# A minibinder for a Thalassospira DUF4170 protein

Our target is a DUF4170 domain-containing protein from Thalassospira, or possibly one domain of it: MAKYWVIGGTYQDTGFEKPIGEETKIGPFGSFEDAEQEWSKMAWQSVDDANSRYRIERLEEYWVVGGEYESTDFENPVGGEEERHGPFATFGDAEKAWSKLAWQHVDDCNYRYRVVEG

Our starting minibinder has 65 residues: NITRKELERMMLDDLREALARRDGETHAMAVKGYKRRFHENGMMPKPKVLQEILELVVEMAELMQ

Computed backbone of the complex, before any changes:
């Protein structure tokens, strides 16, 4: 499912559009409440710097999940755990990864992959 | 012994008063002083109050350019 991130840092001015360097990205957090606690810590630490700001973003992460299964019912992964490939920022990137994996194993009916969120 | 809510109220009041007077030095000193007072008491502002404080800090900075 969706993940929460605390994103921010120091910006060139109080417009908060152009960071100095790259934005800091802290996470993922499984709940808004956990992200809010981290946001509070970061924001309070930098409260005396008017050019510093943090925000909480809810971001989707896409993964390609699957691999080899013991049978074509695809319930029991060989080795006990499904493969997880990712994260991908977009469905399109995940789909490209899925296509590559699926084609690599096209001749083996016990392999199956799927794109999932989270 | 001071409570978190009392510190929050005092900080907001002092920052708003300094902003109203366009007194950037007093405003900056209050931020620094309240950071120390919260730390000494093992406290920090609740998130909603922290958002208000952050807005006041930005407003003063924009006023002073």
């Amino acid at each position: 499912m969706a993940k929460y991130w605390v994103i921010g840092g120091t910006y060139q001015d109080t417009g908060f559009e152009k960071p100095i360097g790259e934005e800091t990205k802290i996470g993922p957090f499984g709940s808004f409440e956990d992200a809010e606690q981290e946001w509070s810590k970061m924001a309070w630490q930098s409260v005396d710097d008017a050019n510093s700001r943090y925000r909480i973003e809810r971001l989707e992460e896409y993964w390609v999940v699957g691999g080899e299964y013991e049978s074509t019912d695809f319930e029991n992964p060989v080795g006990g755990e499904e493969e997880r490939h990712g994260p991908f920022a977009t469905f399109g990137d995940a789909e490209k990864a899925w296509s590559k994996l699926a084609w690599q194993h096209v001749d083996d009916c016990n392999y199956r992959y799927r794109v999932v969120e989270g | 012994n001071i409570t978190r809510k009392e510190l929050e109220r005092m900080m907001l009041d002092d920052l708003r008063e300094a902003l109203a007077r366009r007194d950037g030095e007093t405003h900056a000193m209050a931020v620094k002083g309240y950071k120390r007072r919260f730390h000494e008491n093992g406290m920090m502002p609740k998130p909603k109050v922290l958002q208000e404080i952050l807005e006041l800090v930005v407003e003063m900075a924009e006023l002073m350019q």

The site is a target helix carrying Trp39, Ser40, Ala43 and Trp44, plus loop residues Thr14, Phe16, Val47, Asp48 and Ala50. Every structure and binding effect we discuss is computed, not measured. Each round mutates the binder's best version so far, the working design, and is compared with it.

## Along the binder's third helix

We begin with Leu50His + Val57Trp. Leu50 lies against the target's Trp39, Ser40, Ala43 and Trp44, and Val57 against its Ala50. Taken together, these mutations appear to disfavor predicted binding. No reliable pose emerges. Histidine may be too polar here, or tryptophan too large.

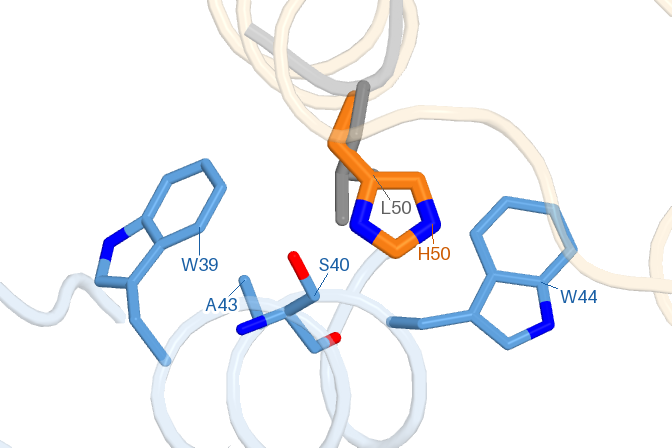
Leu50His overlaid on the earlier pose by target Trp39, Ser40, Ala43 and Trp44, with the old side chain gray, the new orange and the target blue. These views use one predicted model apiece and draw its polar contacts as dashes; some don't hold up in repeat predictions, and the text doesn't count them.

Next comes Gln51Ser + Val57Phe. Gln51 rests on the target's Trp39, and Val57 on its Ala50. The computed verdict: a loss. Placement is again uncertain. An aromatic at 57 is the common suspect, although serine may also leave Trp39 less covered.

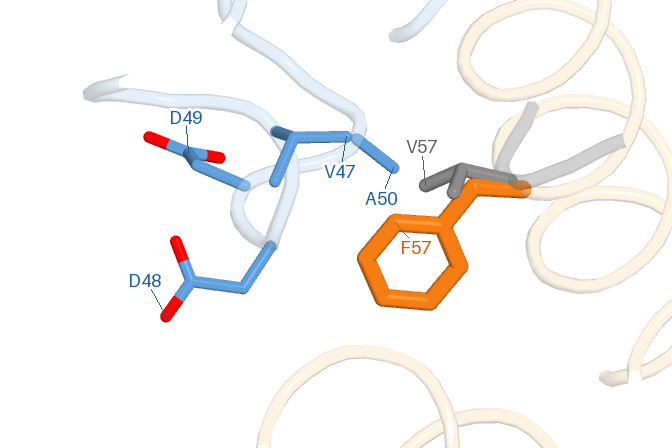
Val57Phe overlaid on the earlier pose near target Val47, Asp48 and Ala50.

Ile53Asn changes a residue that only grazes the target's Trp44 and Val47. Provided it is present, the binder's hold is expected to loosen. The model cannot settle on a pose; perhaps an amide sits poorly beside these hydrophobic groups.

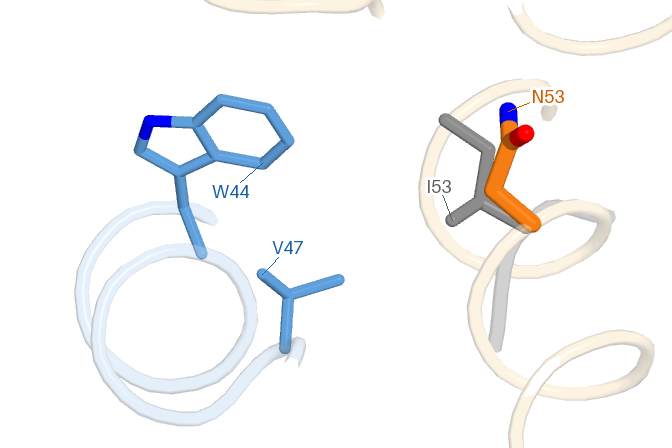
Ile53Asn beside target Trp44 and Val47.

Leu50Ile moves a branch on the side chain facing the target's Trp39, Ser40, Ala43 and Trp44. It would seem to leave predicted affinity higher, and we keep it. Ile50 gives up Ala43, but binder Ile53 now packs against Trp44, and binder Met44 reaches target Lys41. The new shape probably lets its neighbors seat better.

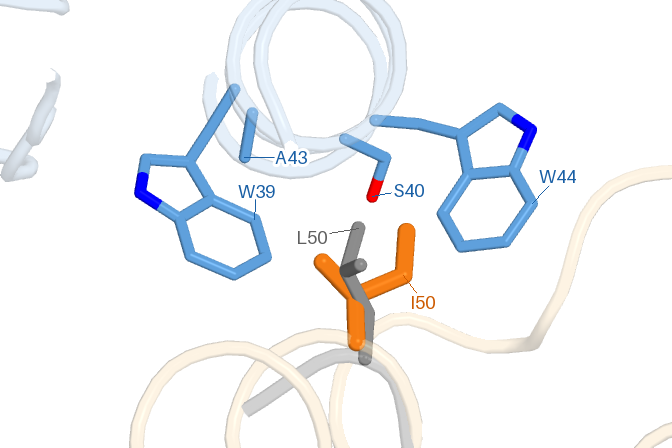
Leu50Ile against target Trp39, Ser40, Ala43 and Trp44.

## Around the target's Trp44

Now consider Val31Tyr + Pro45Ile. Val31, in the second helix, touches the target's Val47 and Asp48, while Pro45, in the following loop, meets its Trp44. As a pair, they appear to strongly disfavor binding in the model. No dependable pose remains. Tyrosine may crowd the target, or the loop may need proline's rigidity.

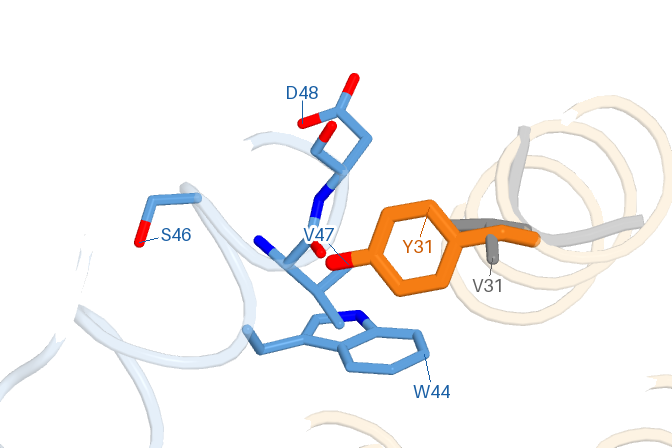
Val31Tyr overlaid on the earlier pose near target Trp44, Val47 and Asp48.

Lys35Tyr + Pro45Trp replaces that proline and a second-helix lysine. Lys35 lies along the target's Trp44 and Val47, hydrogen-bonds to its Gln45 backbone and forms a salt bridge with Asp48. The predicted verdict: a heavy loss. We get no trustworthy placement, possibly because two large rings compete for space around Trp44.

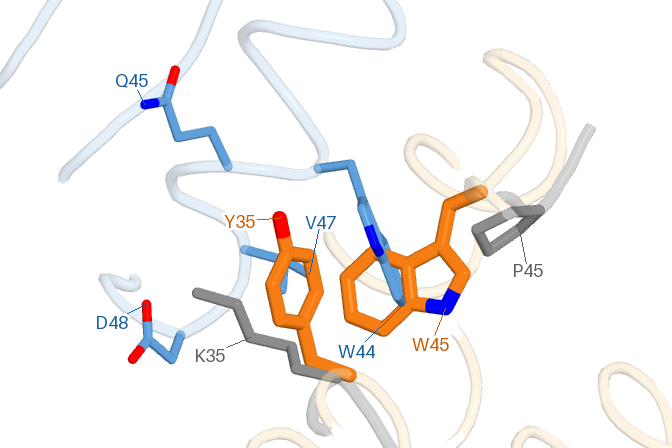
Lys35Tyr + Pro45Trp overlaid on the earlier pose around target Trp44, Gln45, Val47 and Asp48.

Met11Trp + Ile53Met alters two residues touching the target's Trp44, from the first and third helices. With both present, the modelled hold loosens. The pose is unresolved; added bulk at 11 or lost branching at 53 could be responsible.

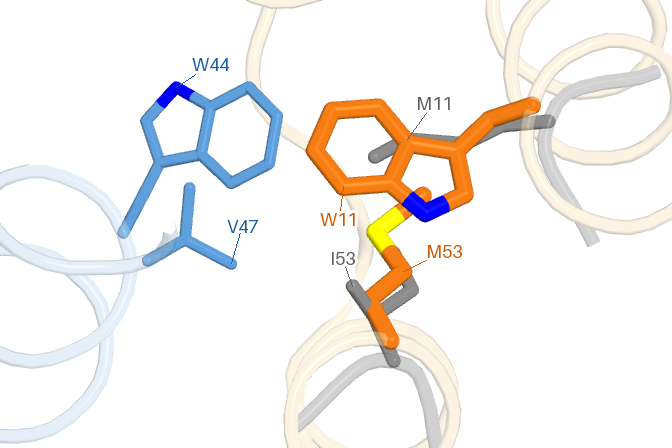
Met11Trp + Ile53Met near target Trp44 and Val47.

In Asp13Glu + Lys35Gln, first-helix Asp13 has no lasting target contact, whereas Lys35 bonds to the target's Gln45 and Asp48. It would seem that predicted affinity rises, and both mutations carry forward. Gln35 forgoes the salt bridge and hydrogen-bonds to the Trp44 backbone, still packing against Trp44 and Val47. Glu13 makes no steady contact, so glutamine's fit is the likelier explanation, though it is not isolated.

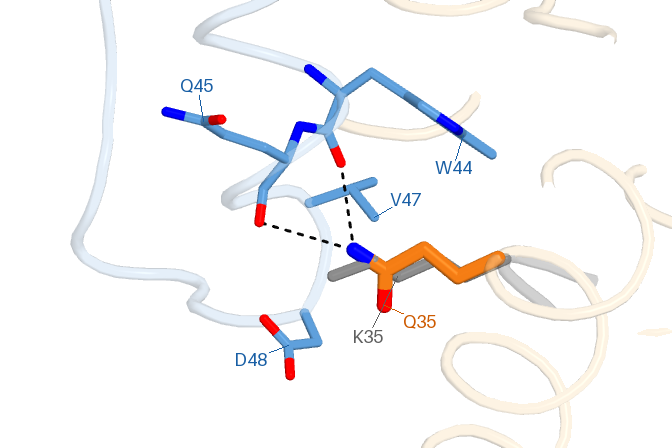
Lys35Gln beside target Trp44, Gln45, Val47 and Asp48.

## The edges of the interface

Met11Glu + Ala28Ser puts a charge where methionine touches the target's Trp44, and changes a second-helix alanine with no steady target contact. Together they appear to sharply disfavor predicted binding. No convincing pose results, and the contacts cannot tell us which mutation matters.

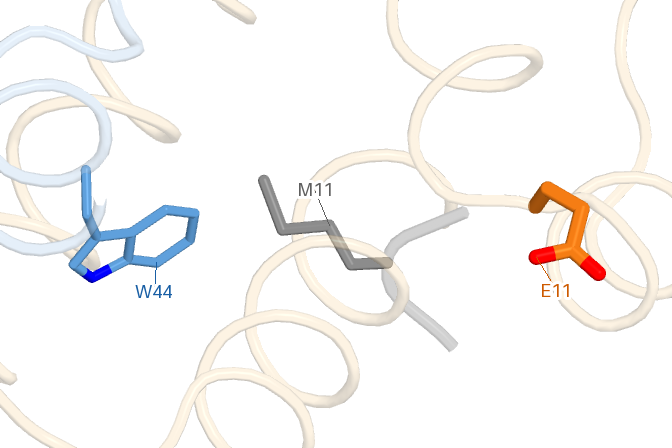
Met11Glu overlaid on the earlier pose near target Trp44.

Thr26Gly removes a second-helix side chain that makes no consistent target contact. The computed verdict: about neutral, so we retain threonine. Glycine makes none either, which probably explains the indifference.

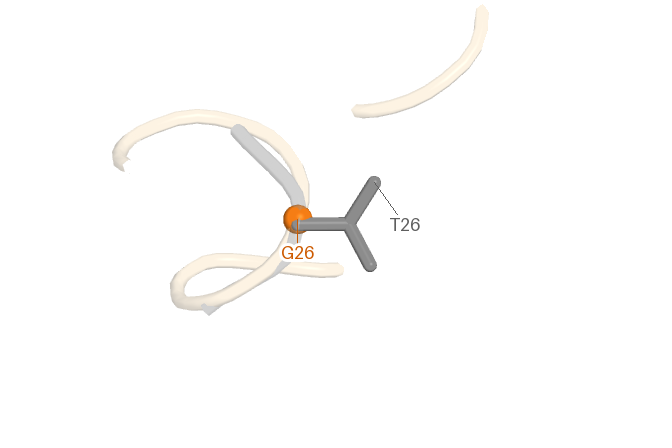
Thr26Gly, with no target residue close enough to draw.

Met11Glu + Leu54Ala changes the methionine on the target's Trp44 and a third-helix leucine on its Trp39 and Val47. Provided both are present, the hold is predicted to tighten greatly, and this becomes the working design.

Glu11 now only brushes Trp44, and Ala54 scarcely reaches Val47. Yet binder Gln35 gains packing with target Asp48, Ile50 with Ala43, and Ile53 with Val47. Trimming position 54 may let the helix settle closer. Since Glu11 also features in a large loss, its effect may depend on context, and neither mutation earns sole credit.

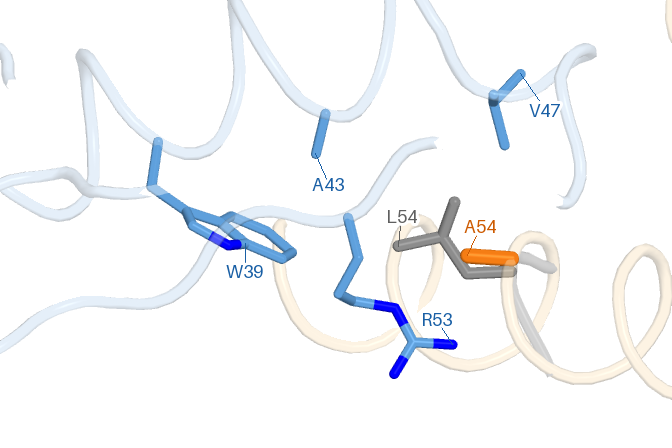
Leu54Ala near target Trp39, Ala43, Val47 and Arg53.

## The loop and its flanking helices

Met44Glu changes a binder loop residue spanning the target's Ser40, Lys41 and Trp44. It would seem to leave modelled affinity far lower. Glutamate keeps only Trp44 and forms no salt bridge with Lys41, suggesting that methionine's long, nonpolar reach is what counts.

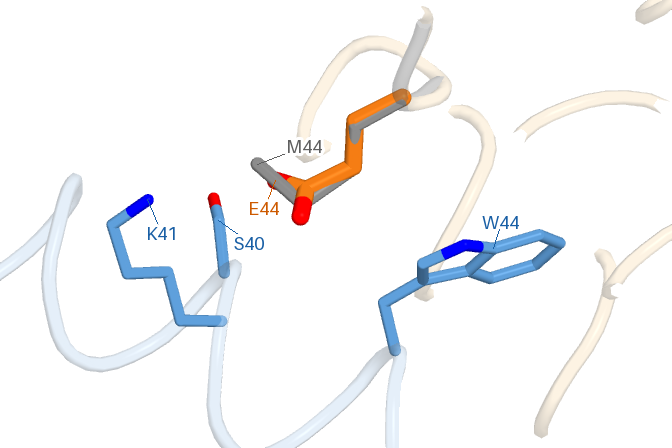
Met44Glu beside target Ser40, Lys41 and Trp44.

Take Ile50Lys + Ile53Leu. Ile50 covers the target's Trp39, Ser40, Ala43 and Trp44, and Ile53 its Trp44 and Val47. Jointly, the mutations appear to strongly disfavor computed binding. No credible pose survives. Burying lysine's charge is a plausible cost, though leucine may contribute.

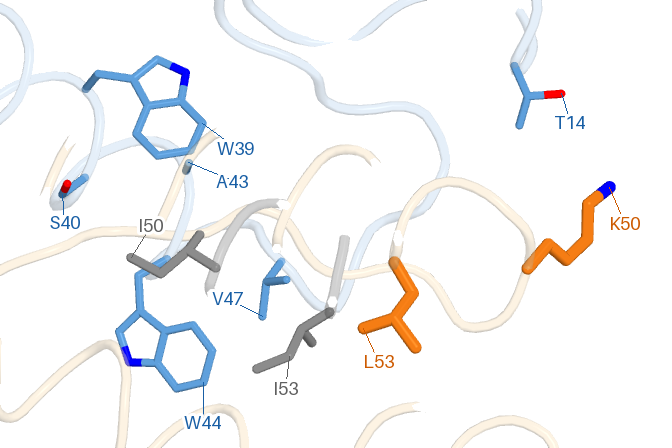
Ile50Lys + Ile53Leu overlaid on the earlier pose by target Trp39, Ala43, Trp44 and Val47.

Val57Leu adds one carbon to the side chain touching the target's Ala50. The predicted verdict: a large loss. The binder has no assured placement. Read alongside tryptophan and phenylalanine, this lone mutation suggests little room beyond valine.

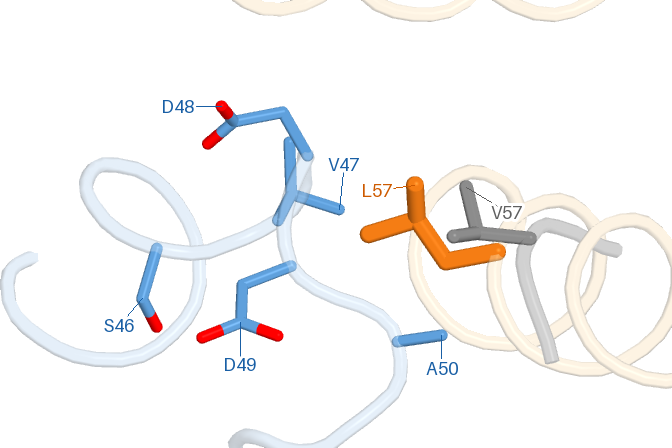
Val57Leu overlaid on the earlier pose near target Val47, Asp48 and Ala50.

Glu11Phe + Pro45Tyr introduces two rings by the target's Trp44, which Glu11 skims and Pro45 presses against. With both in place, the hold is expected to loosen greatly. The pose is indeterminate, perhaps through crowding or a reshaped loop.

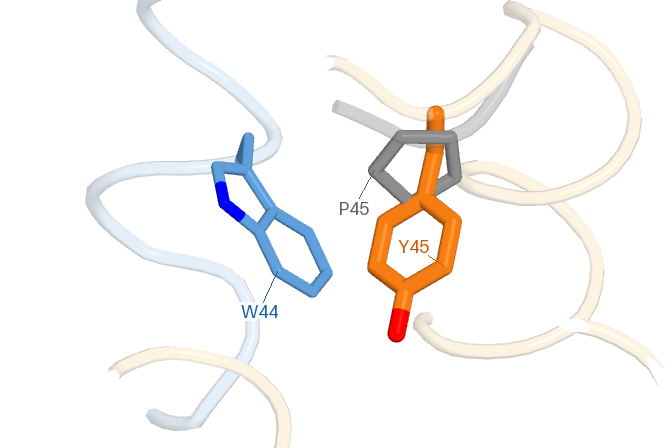
Pro45Tyr beside target Trp44.

In Lys32Asp + Pro45Asp, second-helix Lys32 currently forms a salt bridge with the target's Asp48, and Pro45 meets its Trp44. Predicted affinity would seem to end up much lower. No firm pose emerges. Asp32 could repel Asp48, but every variant lacking Pro45 has fared badly, so either could be the cause.

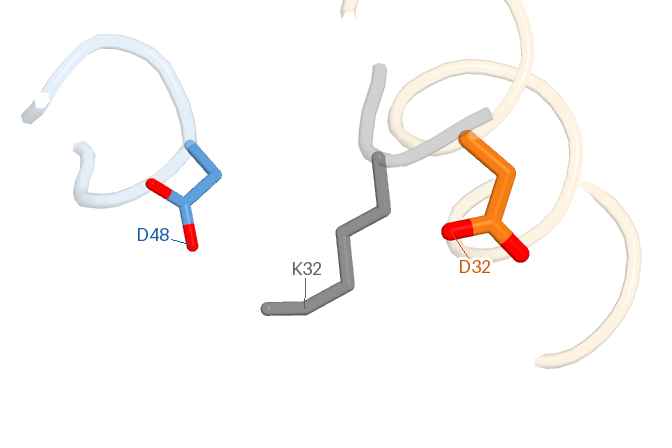
Lys32Asp overlaid on the earlier pose near target Asp48.

Gln35Lys + Ile50Leu restores two starting residues. Gln35 now hydrogen-bonds to the target's Asp48 and Trp44 backbone, while Ile50 spans its Trp39, Ser40, Ala43 and Trp44. Taken together, the reversions appear to disfavor predicted binding. Lys35 recovers its salt bridge and Gln45 bond, and Leu50 additionally reaches Val47, but binder Ile53 loses Trp44 and Val47. This echoes our earlier inference that isoleucine at 50 helps its neighbor pack.

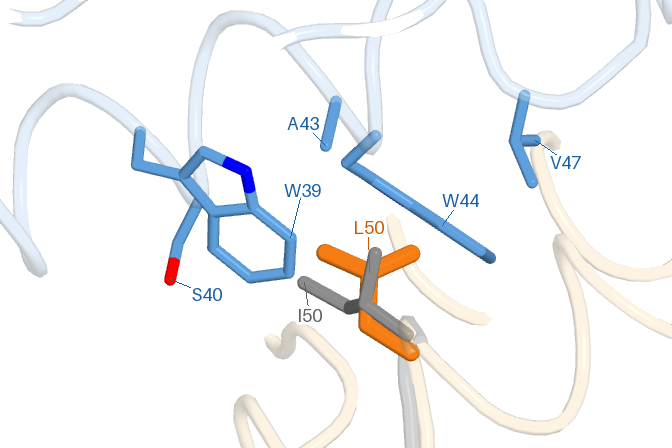
Ile50Leu against target Trp39, Ser40, Ala43, Trp44 and Val47.

## The whole interface

The best design carries Met11Glu + Asp13Glu + Lys35Gln + Leu50Ile + Leu54Ala, with a confidently modelled interface and far better predicted binding than the start.

Its sequence is: NITRKELERMELEDLREALARRDGETHAMAVKGYQRRFHENGMMPKPKVIQEIAELVVEMAELMQ

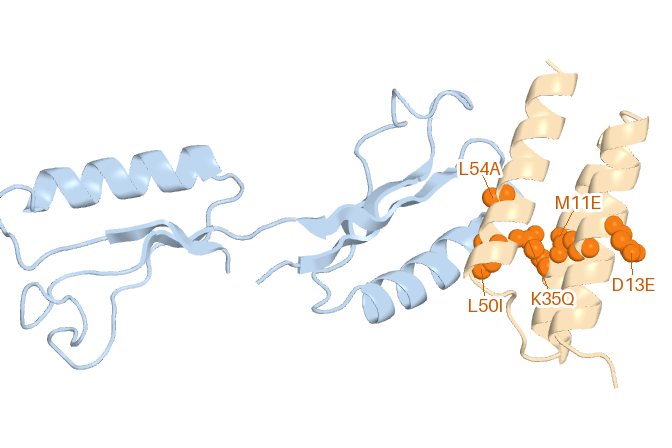
The final complex, with the target pale blue, the binder pale orange and side chains differing from the start as orange spheres.

So what does this target want? The predictions favor enclosing its Trp44 with binder Phe38, a long nonpolar Met44, a rigid Pro45, and branched isoleucines at 50 and 53. Near its Asp48, they favor Val31, a positive Lys32 and a hydrogen-bonding Gln35. Along the third helix they favor a small residue at 54, at least alongside Glu11, and compact valine at 57. Binder Val58 and Glu62, never varied, cover the target's Thr14 end of the site.

They argue against enlarging position 57 or putting polar groups at 44 and 53. More tentatively, since these mutations come paired, they discourage replacing Pro45, placing histidine or lysine at 50, and adding aromatic bulk around the target's Trp44.